# Nanobody variants against a DUF503 domain-containing protein

Target, from Anaerolineae: MICVLECRFILPGCSSLKEKRSQVKPLINRLQREFNLSASEIDLQDIHDQAVIGCALISPDRVFMEKVMQRVVIFIEAYWKNMQLVDYKIEFY

Starting nanobody: QVQLQESGGGLVQPGGSLRLSCTASESNVRIFSMGWYRQISGKERELVARIFYLIDYTDYSDSVKGRFTITRDNTKNTVYLQMNSLKRGDTAVYYCNAFINYRGEYSRIWGQGTQVTVSS

Predicted structure:
């Protein structure tokens, strides 16, 4: 199975795509390293003050993947305060 | 459709206490997290306290640690927020929030909000 966590963000005070990229890229890299998952910006790439980041895992264990994605949410809200997490959802494939 | 029913807000003096409750409406809902955010007038909505059911983890904002306690009733889809040592700065609309799976769909849902006013 594939589990995808989709996270939507607001970047308060961000006024350019260059500034957005400098904020988003470190988060993506940290999520990949911290959780050993795939992560990328998957929507709103042309919007300077919003971002959608997808995180993906593959495993036969649905509950394990649900637990990891909840830890991702906790991590983002605890350590990434320059980006406001406003919504998230999970899908399985 | 799952709804969150909130109660327990009101007017209280500084130093006082209130207890909020929030119940999810459907018995066949699977809850991943449940808790409260608040919106202080003129500010963005902020996390107050939240319980994660699956990983058995509780988080609090720094501004409420030691004063607020969130608990859950394992026999119901209900969480409680005990708010002690209330300050004027705790005046806000408090919104229950849950991350759930219902009929195979994962979603984040919000209550209607309850006013908490700390004033003499």
């Amino acid at each position: 199975m594939i589990c995808v966590l989709e996270c939507r963000f607001i970047l308060p005070g961000c006024s350019s795509l260059k500034e957005k990229r400098s904020q988003v890229k470190p988060l993506i890299n940290r999520l990949q390293r911290e959780f050993n998952l795939s992560a990328s910006e998957i929507d709103l790439q042309d919007i300077h003050d919003q971002a959608v980041i997808g995180c993906a895992l593959i495993s036969p264990d649905r509950v394990f993947m649900e637990k990891v994605m909840q830890r991702v949410v906790i991590f983002i809200e605890a350590y990434w305060k320059n980006m406001q997490l406003v919504d998230y959802k999970i899908e399985f494939y | 459709q799952v709804q969150l029913q909130e109660s327990g807000g009101g007017l209280v003096q500084p130093g006082g206490s209130l207890r909020l409750s929030c119940t999810a409406s459907e018995s066949n809902v699977r809850i991943f997290s449940m808790g409260w955010y608040r919106q202080i007038s003129g500010k963005e909505r902020e996390l107050v306290a939240r319980i994660f059911y699956l990983i058995d983890y509780t988080d609090y904002s720094d501004s409420v640690k030691g004063r607020f306690t969130i608990t859950r009733d394992n026999t119901k889809n209900t969480v409680y927020l005990q708010m002690n040592s209330l300050k004027r700065g705790d005046t806000a609309v408090y919104y229950c929030n849950a991350f759930i799976n219902y009929r195979g769909e994962y979603s984040r849902i919000w209550g209607q909000g309850t006013q908490v006013t700390v004033s003499s």

The target site combined a helical face, including E66, K67, Q70, I74 and E77, with a strand running from V86 to F92. All structures and effects on binding were predicted by computer, not measured. Numbering is sequential along each chain, rather than by an antibody scheme. Changes are always in the nanobody, and the parent is the best design at the time.

## F52I

F52I lowered predicted affinity sharply. In CDR2, F52 had rested on target Q70 and I74, and with isoleucine the complex could not be placed reliably. A branched chain probably covered this helical surface less well than a flat ring.

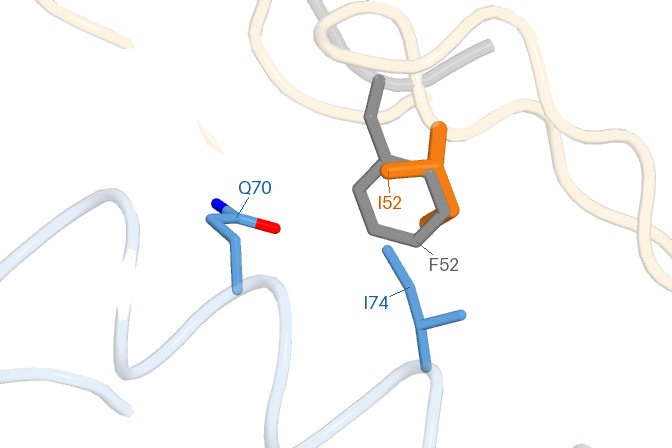
F52I beside target Q70 and I74, with the old side chain gray, the new one orange and target residues blue. The close-ups each come from a single predicted structure, whose polar contacts are dashed; the text goes by what most predictions agree on, which may be fewer bonds.

## R50F/R108F

R50F/R108F scored far below the parent. R50 (CDR2) had formed a salt bridge with target E77, while R108 (CDR3) had hydrogen-bonded to the target's V86 backbone and lain against Y88. Phenylalanine can supply neither polar interaction, and no dependable binding mode emerged.

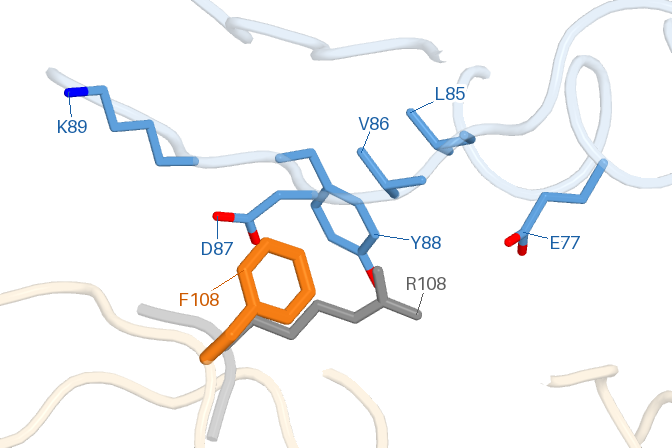
R108F near target V86, D87 and Y88, overlaid on the parent's pose.

## F32L

Predicted affinity rose with F32L, which became the parent. This CDR1 position still touched target E66 and gained a backbone hydrogen bond to Q70, while nanobody R108 gained a salt bridge to target D87. The smaller side chain may have let the loop settle closer.

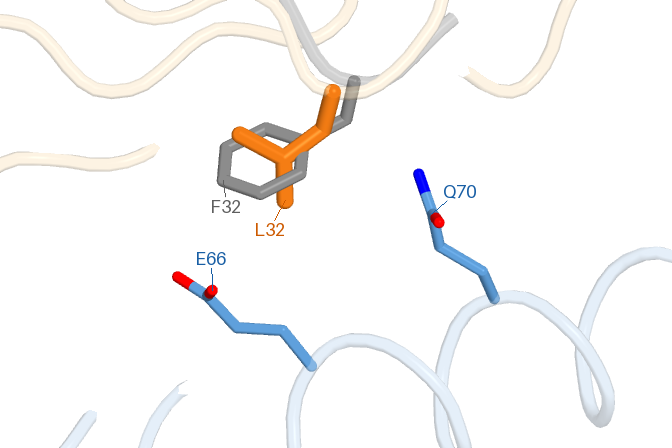
F32L with target E66 and Q70.

## L54Y/Y106E

L54Y/Y106E was predicted to bind much worse. L54 (CDR2) had leaned on target E66, K67 and Q70. Y106 (CDR3) had hydrogen-bonded to target R62 and E66 and covered I90 and F92. The variant's placement was uncertain, plausibly because glutamate removed a ring and brought negative charge near E66, though L54Y may have contributed.

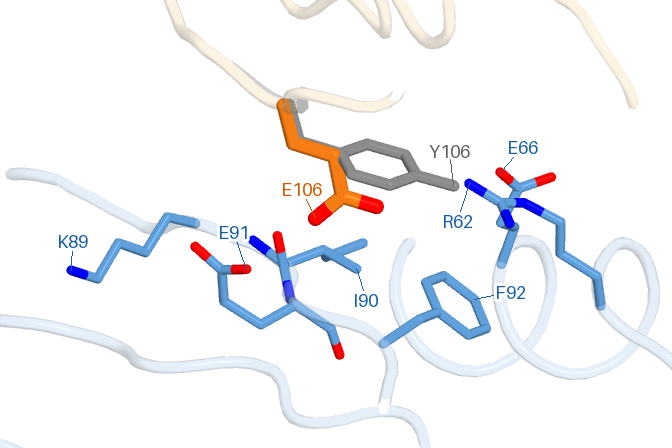
Y106E near target R62, E66, I90 and F92, overlaid on the parent's pose.

## L54M/Y57Q

L54M/Y57Q, both in CDR2, was expected to be a far weaker binder. M54 kept target K67 and Q70 but traded E66 for V63, and Q57 still reached target I74. Nanobody L32 lost its contacts with target E66 and Q70, suggesting that the disturbance spread to CDR1.

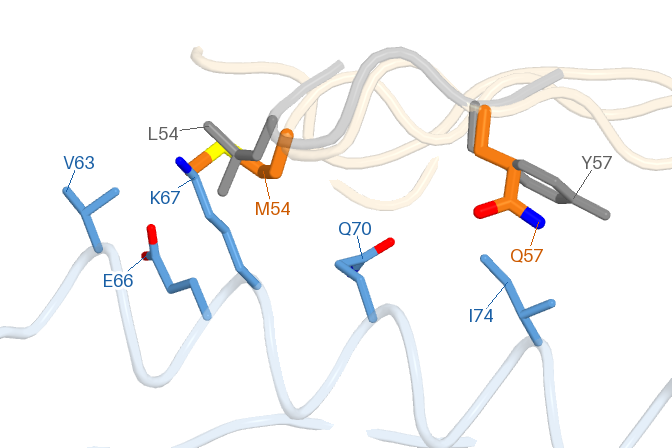
L54M/Y57Q with target V63, E66, K67, Q70 and I74.

## L54V/R108Y

Predicted affinity fell steeply with L54V/R108Y, and the docking was unreliable. Valine shortened the side chain facing the target helix, and tyrosine removed the charge paired with target D87. Either could have been responsible.

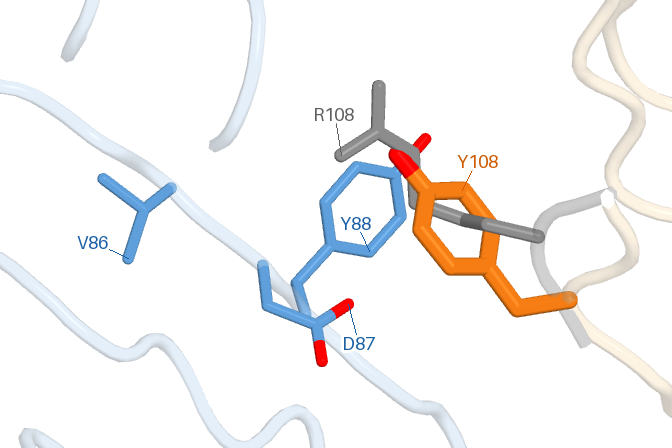
R108Y with target V86, D87 and Y88.

## I55W/F99M

I55W/F99M scored well below the parent, without a convincing bound arrangement. I55 (CDR2) had sat against target K67 and R71, and F99 (CDR3) against target Y88, K89 and I90. Tryptophan may have crowded the helix, or flexible methionine may have fitted the strand poorly.

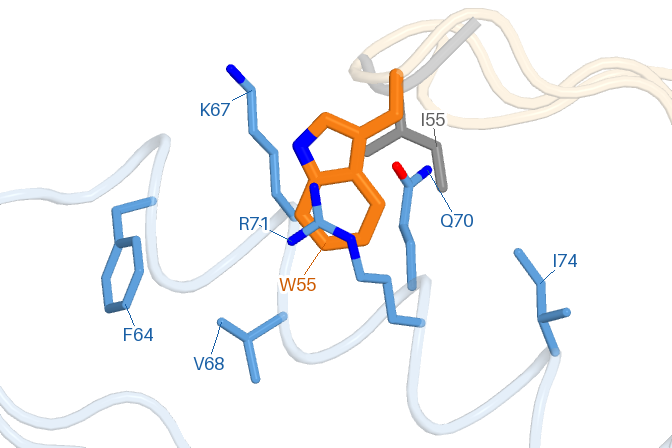
I55W near target K67, Q70, R71 and I74, overlaid on the parent's pose.

## R30P/F99Y

R30P/F99Y was expected to reduce affinity greatly. Proline removed the CDR1 salt bridge to target E66, and nanobody L32 also lost contact with E66. Y99 stayed on target Y88 and I90 and hydrogen-bonded to the I90 backbone, but left K89. That bond, and another from nanobody R108 to the target's Y88 backbone, apparently did not offset the losses.

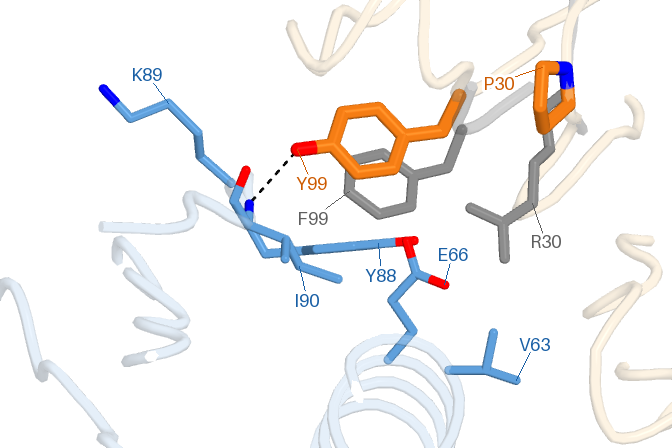
R30P/F99Y with target E66, Y88, K89 and I90.

## G104E

G104E left predicted affinity essentially unchanged, so the parent was kept. Neither residue at this CDR3 position made a lasting contact with the target.

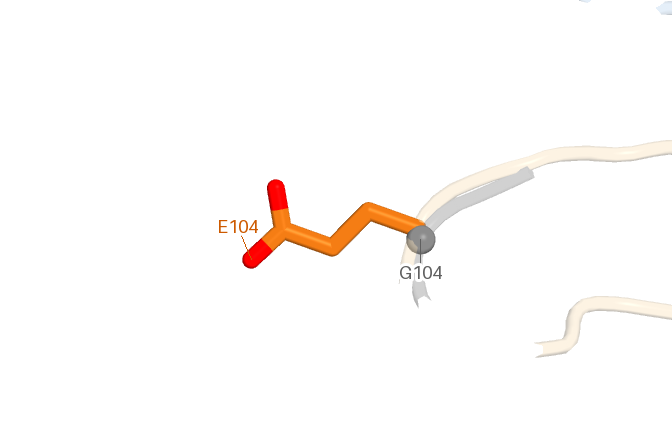
G104E, with no target residue close enough to draw.

## Y106L

Y106L was predicted to bind far worse, and the complex was poorly defined. Leucine is hydrophobic but lacks both the hydroxyl for bonding to target R62 and E66 and the ring that covered I90 and F92. Tyrosine probably suited this mixed surface by providing both.

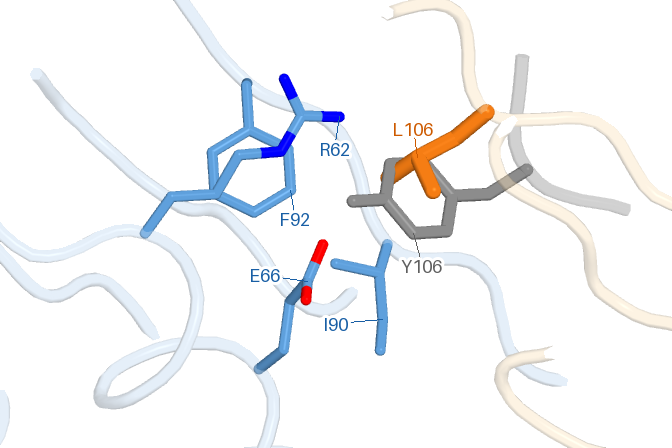
Y106L with target R62, E66, I90 and F92.

## S33N/I55V

S33N/I55V scored above the parent and replaced it. In CDR1, S33 had only grazed target Q70 and Y88, whereas the longer asparagine hydrogen-bonded to both. V55 preserved the contacts with target K67 and R71, and nanobody L32 exchanged its backbone bond to Q70 for packing. The new hydrogen bonds were a plausible cause, although neither change was tested alone.

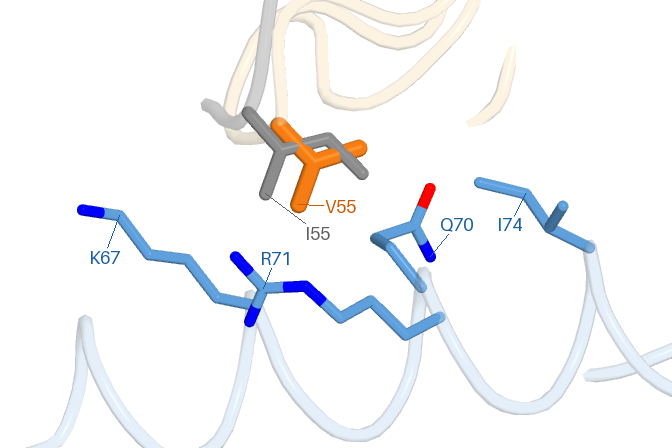
I55V with target K67, Q70, R71 and I74.

## F52T

Predicted affinity fell with F52T. Threonine kept target Q70 and I74 but lost V73, again suggesting that the ring's breadth mattered. New polar contacts elsewhere, including nanobody Y37 with target E77 and nanobody D62 with target K81, did not compensate. The contacts did not explain why this setback was milder than that of F52I in an earlier parent.

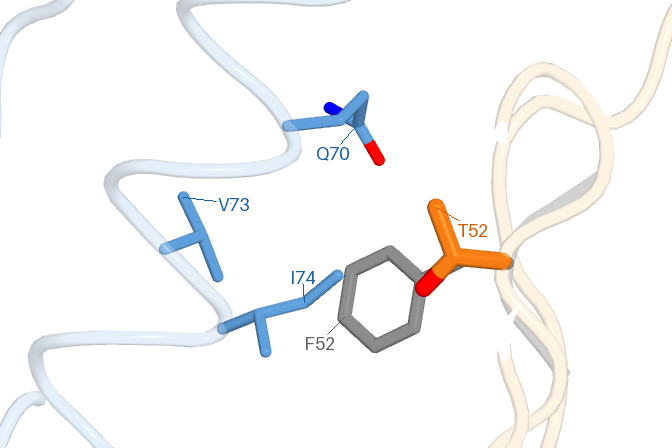
F52T with target Q70, V73 and I74.

## N101E/E105V

N101E/E105V, both in CDR3, was expected to enhance affinity and was carried forward. N101 had just brushed target R62, and E105, E101 and V105 all lacked persistent target contacts. The contacts therefore left the gain unexplained.

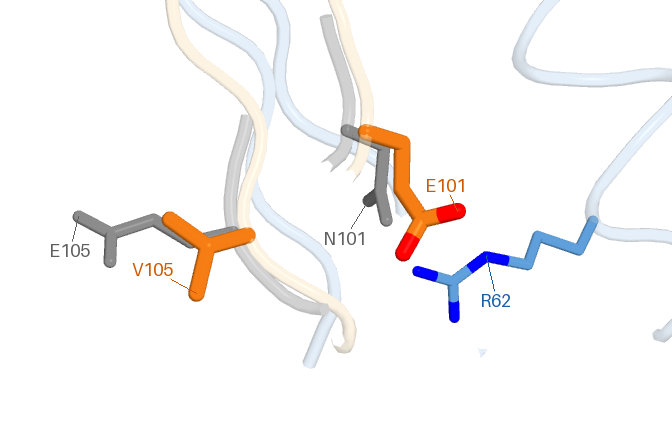
N101E/E105V with target R62.

## N33G/G104L

N33G/G104L was expected to be a weaker binder. Glycine gave up the hydrogen bonds to target Q70 and Y88, while L104 newly reached target M1, R62 and F92. Nanobody L32, L54 and F99 also rearranged their contacts. Losing the asparagine may have outweighed the added packing.

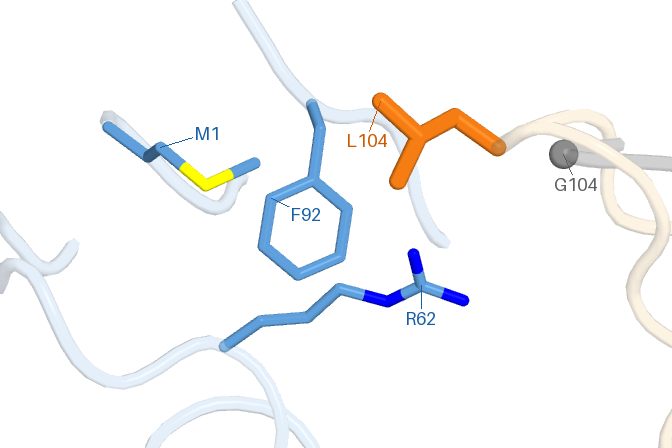
G104L with target M1, R62 and F92.

## E101K/Y106I

With E101K/Y106I, predicted affinity dropped heavily and no trustworthy pose remained. E101 had made no regular target contact, whereas isoleucine removed the tyrosine spanning target R62, E66, I90 and F92. This echoed Y106L, although the charge reversal could also have mattered.

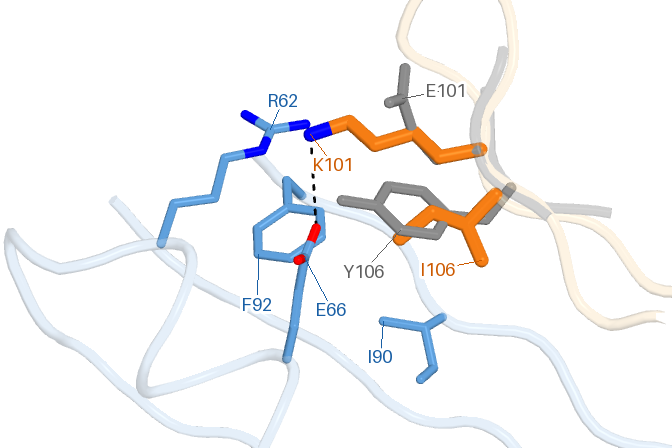
E101K/Y106I with target R62, E66, I90 and F92.

## N33Y/F99E

N33Y/F99E scored far below the parent and could not be docked with confidence. Tyrosine may have been too large for asparagine's place between target Q70 and Y88. Glutamate also put a charge where a ring had covered target Y88, K89 and I90.

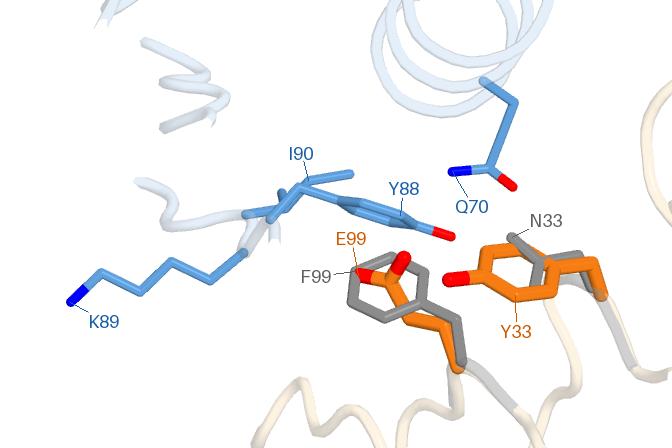
N33Y/F99E near target Q70, Y88, K89 and I90, overlaid on the parent's pose.

## Y57L/Y106R

Y57L/Y106R was predicted to bind much worse, leaving the pose unresolved. Leucine removed the ring on target I74. Arginine could in principle pair with target E66, but it brought like charge toward R62 and removed the ring over I90 and F92.

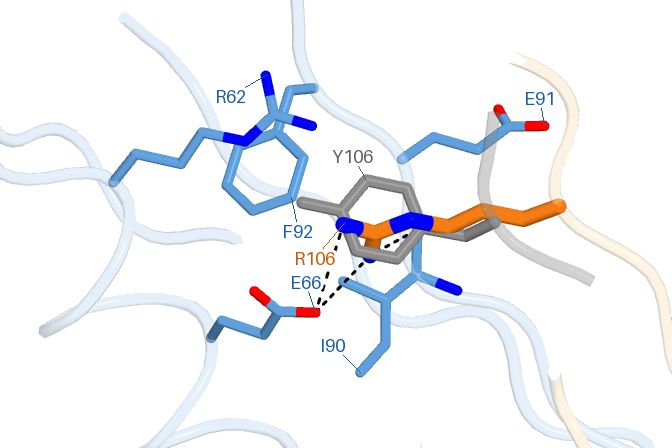
Y106R with target R62, E66, I90 and F92.

## V55G/R108K

V55G/R108K caused a large fall in predicted affinity. Glycine lost the packing against target K67 and R71. Lysine kept the positive charge but only skimmed target V86, D87 and Y88, without arginine's salt bridge. The nanobody shifted, and its F52 came off target Q70.

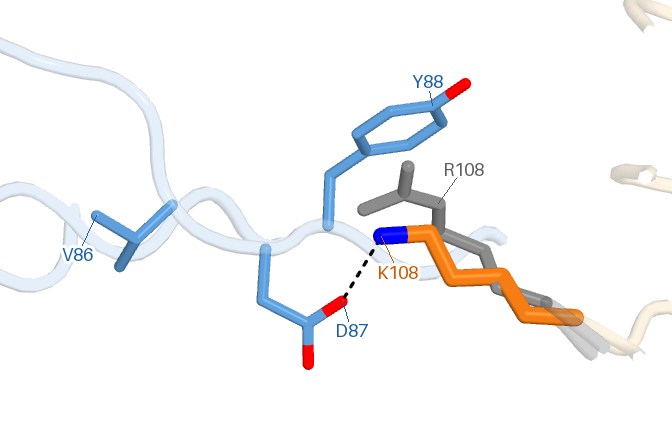
R108K with target V86, D87 and Y88.

## The resulting design

The best design carried F32L/S33N/I55V/N101E/E105V. It had a confidently modelled interface and was expected to be a much stronger binder than the starting nanobody.

Final sequence: QVQLQESGGGLVQPGGSLRLSCTASESNVRILNMGWYRQISGKERELVARIFYLVDYTDYSDSVKGRFTITRDNTKNTVYLQMNSLKRGDTAVYYCNAFIEYRGVYSRIWGQGTQVTVSS

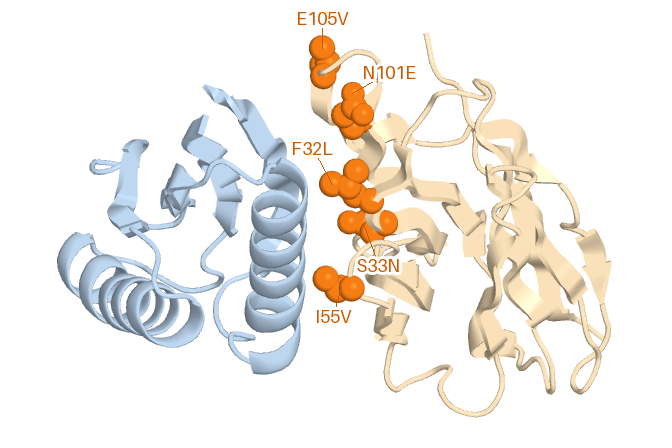
The final complex, with the target pale blue, the nanobody pale orange and side chains that differ from the start as orange spheres.

## What the target wants from a binder

The predictions most clearly favored two aromatic nanobody residues, each tested by single changes: F52 over target Q70, V73 and I74, and Y106 linking target R62 and E66 to I90 and F92. Leucine was preferred to phenylalanine at nanobody position 32.

Evidence elsewhere came from paired changes. It favored arginines at nanobody positions 30, 50 and 108, facing target E66, E77 and D87 respectively, and asparagine at 33, bridging target Q70 and Y88. It also supported keeping nanobody L54, V55 and Y57 along the helix and F99 on the strand. Nanobody E101 and V105 were favored together, for no evident structural reason.

The predictions argued against replacing the interface rings, removing those arginines, or putting glycine or a bulky aromatic at nanobody positions 33 or 55. Extra contacts were not enough to improve a variant that also gave up established ones.